# Fitting a minibinder to a bacterial integrase

Our target comes from a bacterial integrase, and may be just one domain of it. The site is a face of beta strands and their neighbouring loops.

Target sequence: MKLNARQVETAKPKDKAYKLADGGGLYLLVNTNGSRYWRLKYRFAGKEKLLALGVYPDVSLAVAVNDG

Our starting binder, 89 residues long: SNEVDSASVDIEENSKYGTLIIKFKSGEVVEKQIPRDLAEDLREILSLIESNKKEAKKKFIRWYVKVKDMKLDEAYESFIHYIAIKLEQ

Folding the sequences together gives this model.
Amino acid sequence: MKLNARQVETAKPKDKAYKLADGGGLYLLVNTNGSRYWRLKYRFAGKEKLLALGVYPDVSLAVAVNDG
Amino acid sequence: SNEVDSASVDIEENSKYGTLIIKFKSGEVVEKQIPRDLAEDLREILSLIESNKKEAKKKFIRWYVKVKDMKLDEAYESFIHYIAIKLEQ
């Protein structure tokens, strides 16, 4: 299941932090205060790793958008 | 072992493909053919990764969205980890 720009733009905070997955380990973390962070979960040497990719919208990321 | 020492992209004139060259600390070299447009994007990410991490991260996400549907092997996983380390520094 892939995210589109509308889903990312309109994501609202909830009682608990939650994730909006784009697939392949890429997701938007939506915190309770409304902050939105891009993260990548990946594997290396049999271990799960996590890469913080930046705060939306300061990092303007086009995921699942019909632009390319 | 499986740790990457360096990586580069080579794109020949008029090729529809570029080559991702992954050099491991063990001395092993793995080469991956990828579509030219993805190779060009990756070359740009590598050129930015030390000097403009914010822009490199942005371009990496766009690149990753395009490649995540391809089957990733252990060499790609090692390369992703190499990029992740560089982006976190």

The binder's second helix lies over the target's Trp38, Leu40, Leu53 and Val59, and its third over Tyr42, Phe44 and Leu51. Nobody has measured binding here: every structure and outcome is a computer prediction. Each round mutates the binder and compares the result with the best design so far; the contact partners we name belong to the target.

## Round 1: Positions 37 and 85

We begin with p.Asp37Ser in the first helix and p.Ile85Asp in the third. Neither original residue makes a steady target contact.

The pair comes out ahead in the prediction, and we keep both. Ser37 still has no steady partner, but Asp85 hydrogen-bonds to Tyr42, forms a salt bridge with Lys49, and rests against Tyr42 and Phe44. The binder also shifts, letting its Lys57 hydrogen-bond to the backbone of Ala52. A carboxylate suits a neighbouring hydroxyl and positive charge, though we cannot separate the two mutations' effects.

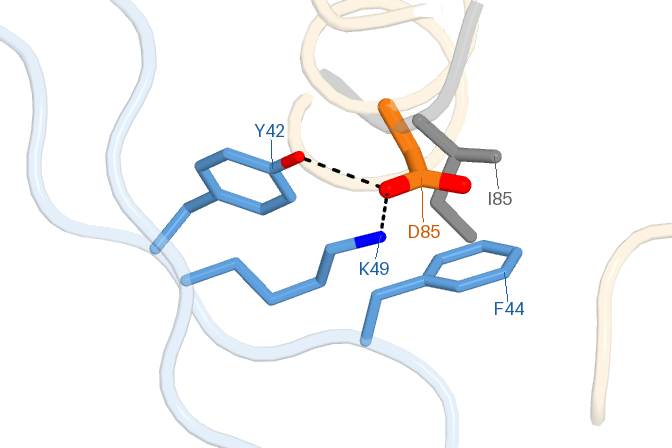
Here is p.Ile85Asp (old side chain gray, new orange) beside target Tyr42, Phe44 and Lys49 (blue), with the old binder overlaid on the new pose. Only one of the repeated predictions is pictured each time, with dashes for its possible hydrogen bonds; the description keeps to bonds found in a majority of the models.

## Round 2: Positions 61 and 62

Now take p.Ile61Lys and p.Arg62Lys, in the second helix. Ile61 nestles among Leu26, Trp38, Leu53 and Val59, while Arg62 touches Ala62.

The prediction is about level, so we keep neither. Lys62 has no steady contact, and Lys61 retains its partners except Val59. Lysine's hydrocarbon stem may stand in for isoleucine.

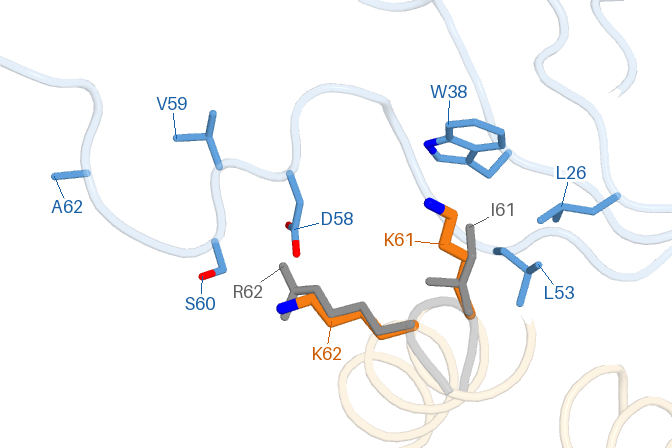
We see p.Ile61Lys and p.Arg62Lys near target Leu26, Trp38, Leu53, Val59 and Ala62.

## Round 3: Position 57

Next comes p.Lys57Ile. This second-helix lysine lies against Leu53 and hydrogen-bonds to Ala52's backbone.

The variant comes out far behind in the prediction. Ile57 touches Leu53 and Val59, but its side chain cannot donate a hydrogen bond. The pose shifts, and binder Lys68 loses its bonds to Asp22. Lys57 may therefore help position the whole helix.

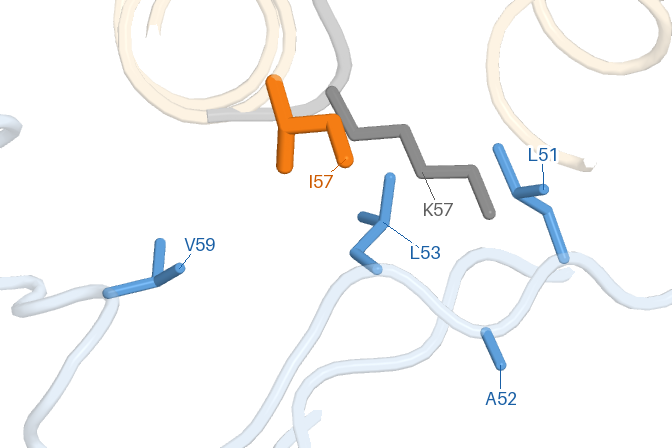
This view shows p.Lys57Ile with target Leu51, Ala52, Leu53 and Val59.

## Round 4: Positions 60 and 88

Consider p.Phe60Tyr with p.Glu88Met. Phe60, in the second helix, covers Leu40 and Leu53; Glu88, in the third, pairs with Lys49 and touches Leu51.

Together they come out far behind, and the model cannot place the binder reliably. A hydroxyl among leucines could be costly, as could losing the salt bridge, but we have no trustworthy contacts to judge by.

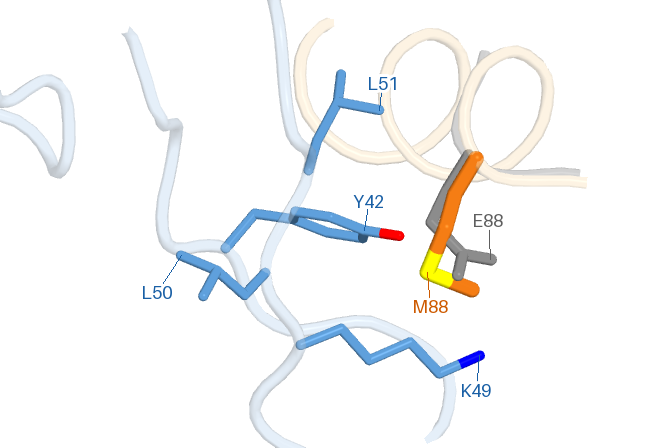
Shown is p.Glu88Met with target Tyr42, Lys49, Leu50 and Leu51.

## Round 5: Positions 58 and 64

Here we have p.Lys58Ala and p.Tyr64Trp, both in the second helix. Lys58 forms a salt bridge with the target's Asp58. Tyr64 touches Gly24 and Leu40, hydrogen-bonding to the glycine's backbone.

In the prediction, this design comes out behind. Ala58 only grazes the target, while Trp64 keeps the hydrogen bond and Leu40 but loses the packing against Gly24. The larger ring may be what shifts the pose, although the lost charge could contribute.

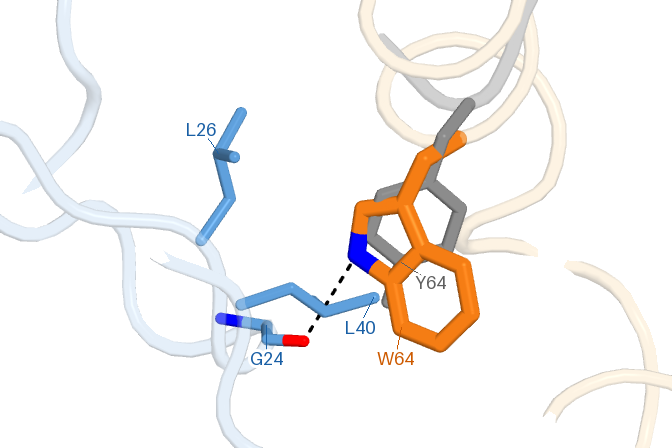
Target Gly24, Leu26 and Leu40 accompany p.Tyr64Trp.

## Round 6: Positions 57 and 68

We turn to p.Lys57Leu and p.Lys68Arg. Lys57 holds Ala52 and Leu53. Lys68, late in the second helix, touches Gly23 and grips Asp22 through both a salt bridge and a backbone hydrogen bond.

This pair lands far behind. Leu57 keeps Leu53 and Arg68 keeps the salt bridge, but both backbone bonds disappear and the binder moves. Given round 3, losing Lys57 might be explanation enough.

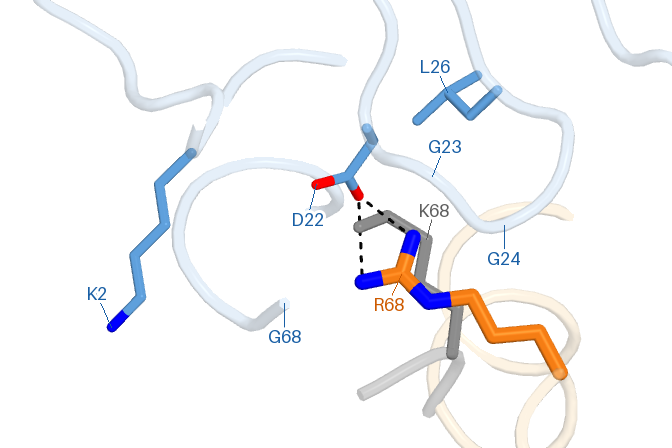
Here p.Lys68Arg appears with target Lys2, Asp22, Gly23 and Gly24.

## Round 7: Positions 65 and 87

The mutations are p.Val65Pro and p.Leu87Met. Val65, in the second helix, brushes Asp22, Leu26 and Leu61; Leu87, in the third, sits against Leu51.

The prediction puts them behind. Pro65 contacts Leu26, Met87 only skims Leu51 and Leu53, and binder Lys57 loses its hydrogen bond. Proline may strain the helix, or methionine may fit more loosely.

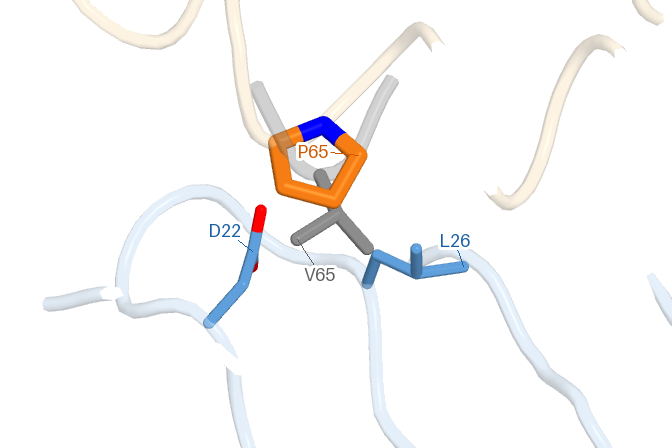
We see p.Val65Pro near target Asp22 and Leu26, with the old binder overlaid on the new pose.

## Round 8: Position 68

What about p.Lys68Ser alone? Recall that this lysine grips Asp22 and touches Gly23.

The variant comes out behind. Ser68 just brushes Lys2, the bonds to Asp22 vanish, and the pose shifts. Serine presumably lacks the reach and charge to secure this end of the helix.

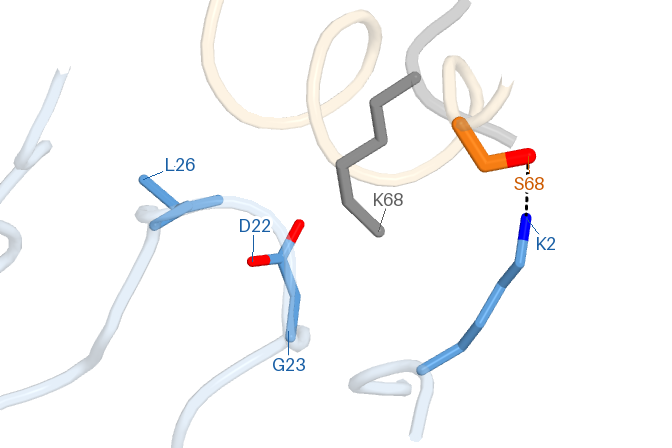
This is p.Lys68Ser with target Lys2, Asp22, Gly23 and Leu26.

## Round 9: Positions 57 and 84

Now come p.Lys57Arg and p.Ala84Arg. Lys57 contacts Ala52 and Leu53, while Ala84, in the third helix, sits against Tyr42.

The design falls far behind, with no dependable predicted placement. Arginine might crowd the space alanine occupies, or miss lysine's bonding geometry; we cannot tell which.

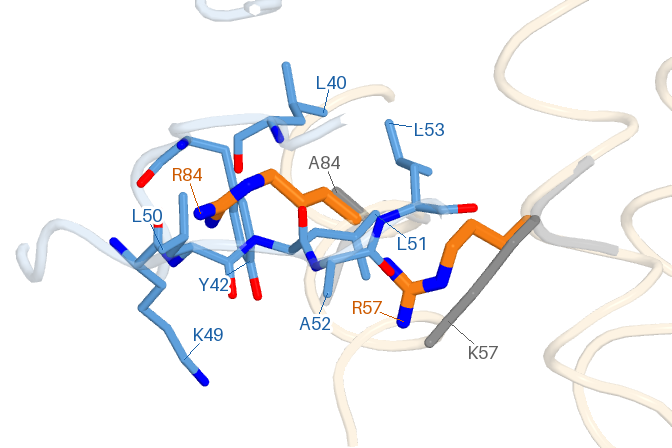
Overlaid on the earlier pose, p.Lys57Arg and p.Ala84Arg appear with target Tyr42, Leu51, Ala52 and Leu53.

## Round 10: Positions 61 and 88

Take p.Ile61Phe with p.Glu88Asn. Ile61 contacts Leu26, Trp38, Leu53 and Val59; Glu88 contacts Lys49 and Leu51.

This combination comes out ahead in the prediction, and both mutations carry forward. Phe61 keeps those partners and adds Ser60. Asn88 stays against Leu51 but trades the salt bridge for hydrogen bonds to Tyr42 and the Leu50 backbone. Binder Phe60 now reaches Leu51 too. Fuller packing, the amide's bonds, or both could account for the gain.

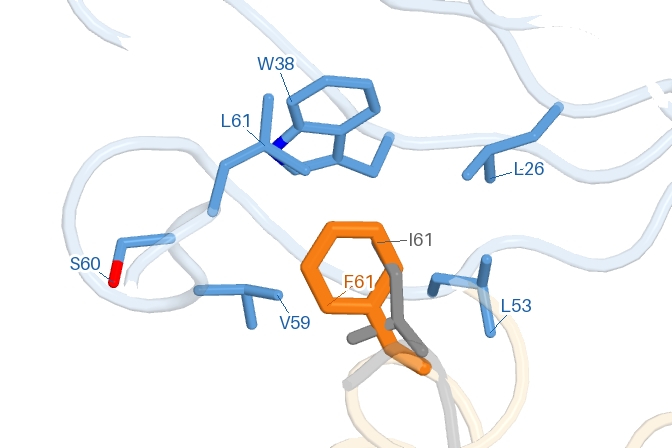
Here is p.Ile61Phe among target Leu26, Trp38, Leu53, Val59 and Ser60.

## Round 11: Positions 60 and 66

Next are p.Phe60Ile and p.Lys66Arg, in the second helix. Phe60 spans Leu40, Leu51 and Leu53, and Lys66 touches Val63.

The prediction leaves this variant far behind. Ile60 merely grazes Leu53, and Arg66 finds no steady partner. Isoleucine is probably too short to span the leucines, though it is not the only change.

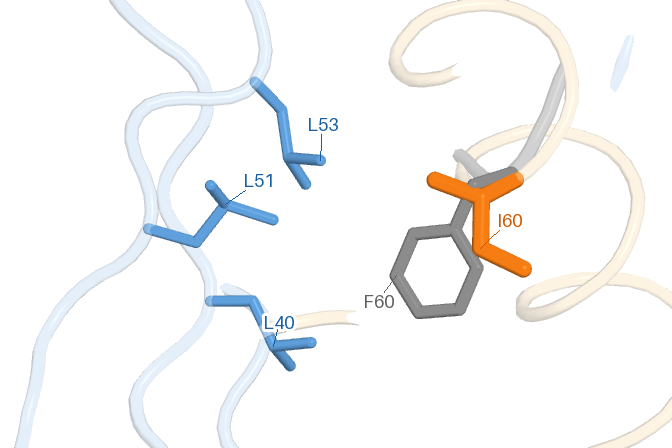
Target Leu40, Leu51 and Leu53 frame p.Phe60Ile.

## Round 12: Positions 3 and 60

We pair p.Glu3Tyr with p.Phe60Leu. Glu3, in a loop, brushes Phe44, while Phe60 covers the leucine patch.

These come out behind. Tyr3 picks up Ala45, but Leu60 only skims Leu51 and Leu53. Again, hydrophobicity seems insufficient without the ring's reach, although position 60 has not changed alone.

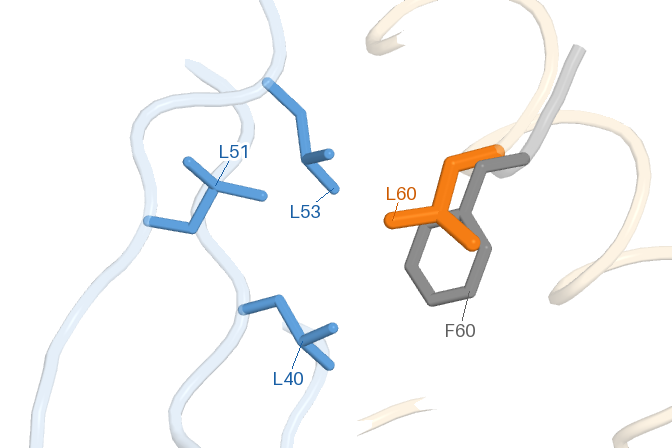
This view shows p.Phe60Leu with target Leu40, Leu51 and Leu53.

## Round 13: Position 82

Now p.Tyr82Phe removes a hydroxyl from a third-helix residue in slight contact with Phe44.

The prediction hardly moves, and tyrosine stays. Phe82 makes the same glancing contact, suggesting that the hydroxyl contributes little.

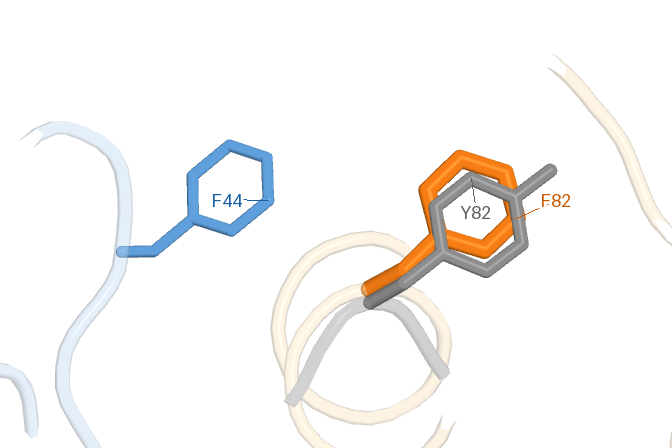
We see p.Tyr82Phe beside target Phe44.

## Round 14: Position 88

With p.Asn88Ser, we shorten a residue that hydrogen-bonds to Tyr42 and Leu50 and touches Leu51.

The two designs come out about even, so we retain asparagine. Ser88 keeps only the bond to Tyr42; apparently the other contacts are dispensable.

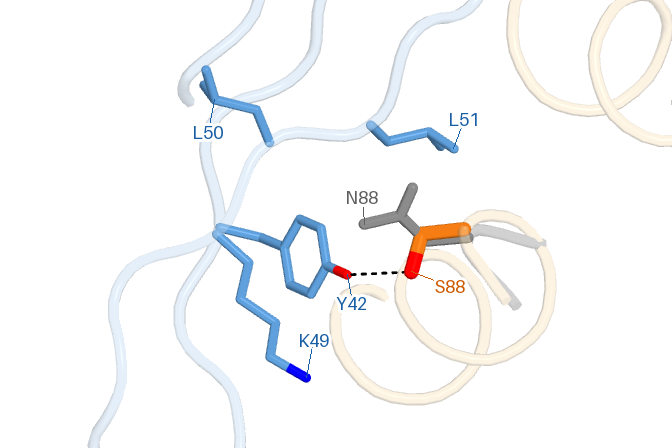
Shown is p.Asn88Ser with target Tyr42, Lys49, Leu50 and Leu51.

## Round 15: Position 61

Consider p.Phe61Leu, where the ring contacts Leu26, Trp38, Leu53, Val59 and Ser60.

The prediction is roughly a tie, and phenylalanine remains. The binder's new leucine keeps every partner but Ser60. This patch seems to accept several shapes, so the ring itself may not explain round 10.

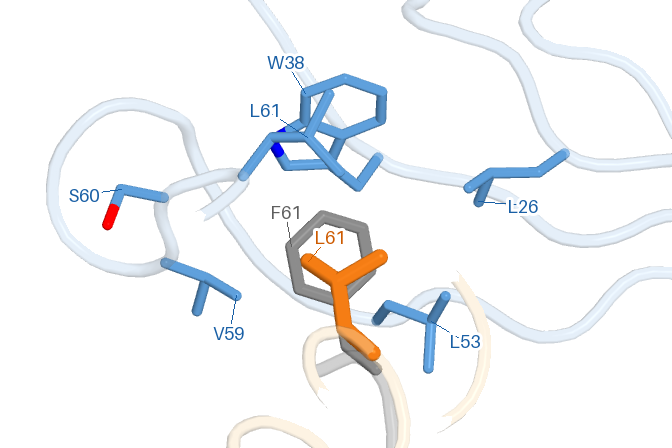
Here p.Phe61Leu sits among target Leu26, Trp38, Leu53 and Val59.

## Round 16: Position 58

The mutation p.Lys58Gln replaces a lysine that pairs with target Asp58 and touches Val59.

It comes out about level, and we keep lysine. Gln58 only brushes Asp58 and Ser60. The salt bridge seems to matter little, which points suspicion in round 5 toward the tryptophan.

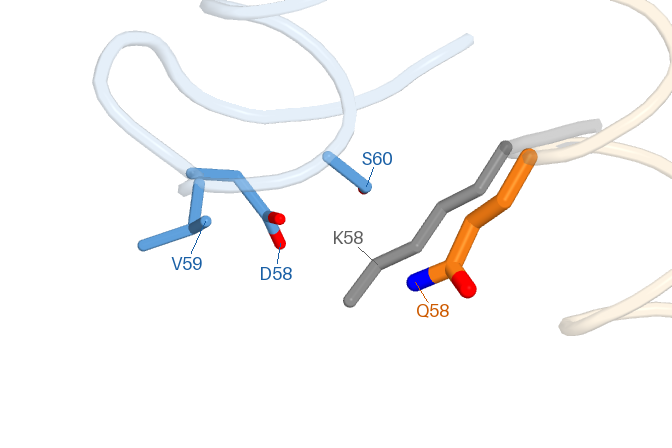
Target Asp58, Val59 and Ser60 appear around p.Lys58Gln.

## Round 17: Position 81

In the third helix we make p.His81Leu. His81 leans on Tyr42 and hydrogen-bonds to Arg43's backbone.

Leucine comes out ahead in the prediction and joins the best design so far. It gives up the hydrogen bond but contacts both Tyr42 and Phe44. Hydrophobic packing against those rings likely outweighs the lost bond.

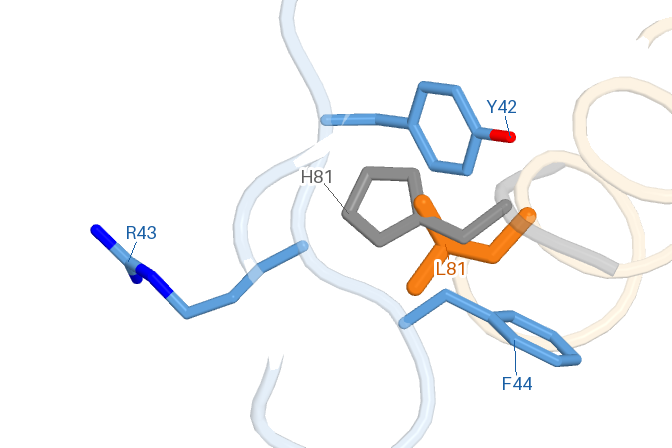
This is p.His81Leu with target Tyr42, Arg43 and Phe44.

## Round 18: Positions 57 and 85

Here are p.Lys57Val and p.Asp85Leu. Lys57 bonds to Ala52 and touches Leu53; Asp85 bonds to Tyr42 and Lys49 and touches Phe44.

The pair comes out far behind. Val57 still meets Leu53, and Leu85 meets both aromatic rings, but their polar bonds are gone. Either loss could be responsible.

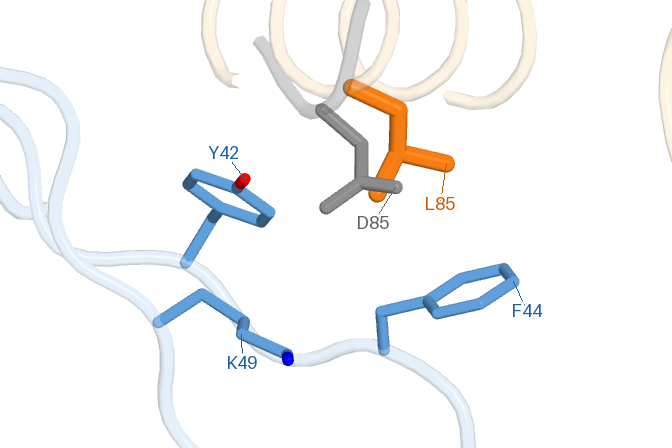
We see p.Asp85Leu with target Tyr42, Phe44 and Lys49.

## What this target wants

The best design overall comes from round 17 and carries p.Asp37Ser, p.Ile61Phe, p.His81Leu, p.Ile85Asp and p.Glu88Asn. It comes out far ahead of the start in the prediction, with a confidently modelled interface.

Final sequence: SNEVDSASVDIEENSKYGTLIIKFKSGEVVEKQIPRSLAEDLREILSLIESNKKEAKKKFFRWYVKVKDMKLDEAYESFILYIADKLNQ

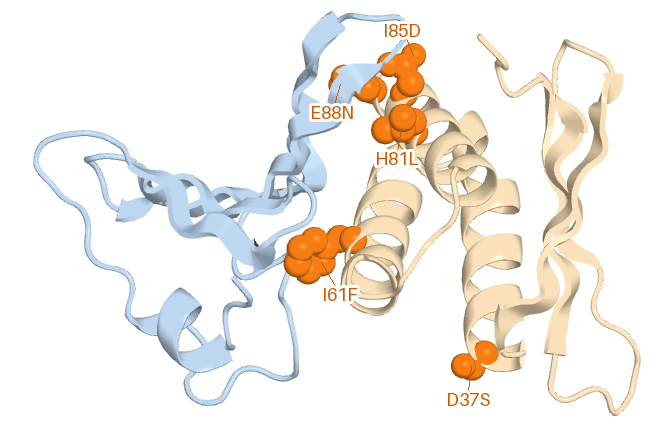
The whole complex shows the target in pale blue and the binder in pale orange, with mutated side chains as orange spheres.

On the binder's second helix, the predictions favor lysine at 57 for the target's Ala52 backbone, and lysine at 68 for its Asp22. Between them, they favor Phe60 over the leucine patch and Tyr64 beside Gly24, though those positions change only in pairs. Position 61 accepts several side chains with enough hydrocarbon to cover Trp38 and its neighbours.

On the third helix, they favor leucine at 81 against the target's Tyr42 and Phe44. With less certainty, they favor alanine at 84, aspartate at 85 for Tyr42 and Lys49, leucine at 87 for Leu51, and a small hydrogen-bonding residue at 88.

The predictions argue against trading Lys57 for a hydrophobic residue or Lys68 for serine and, more tentatively, against shrinking Phe60, crowding position 84 or putting proline at 65.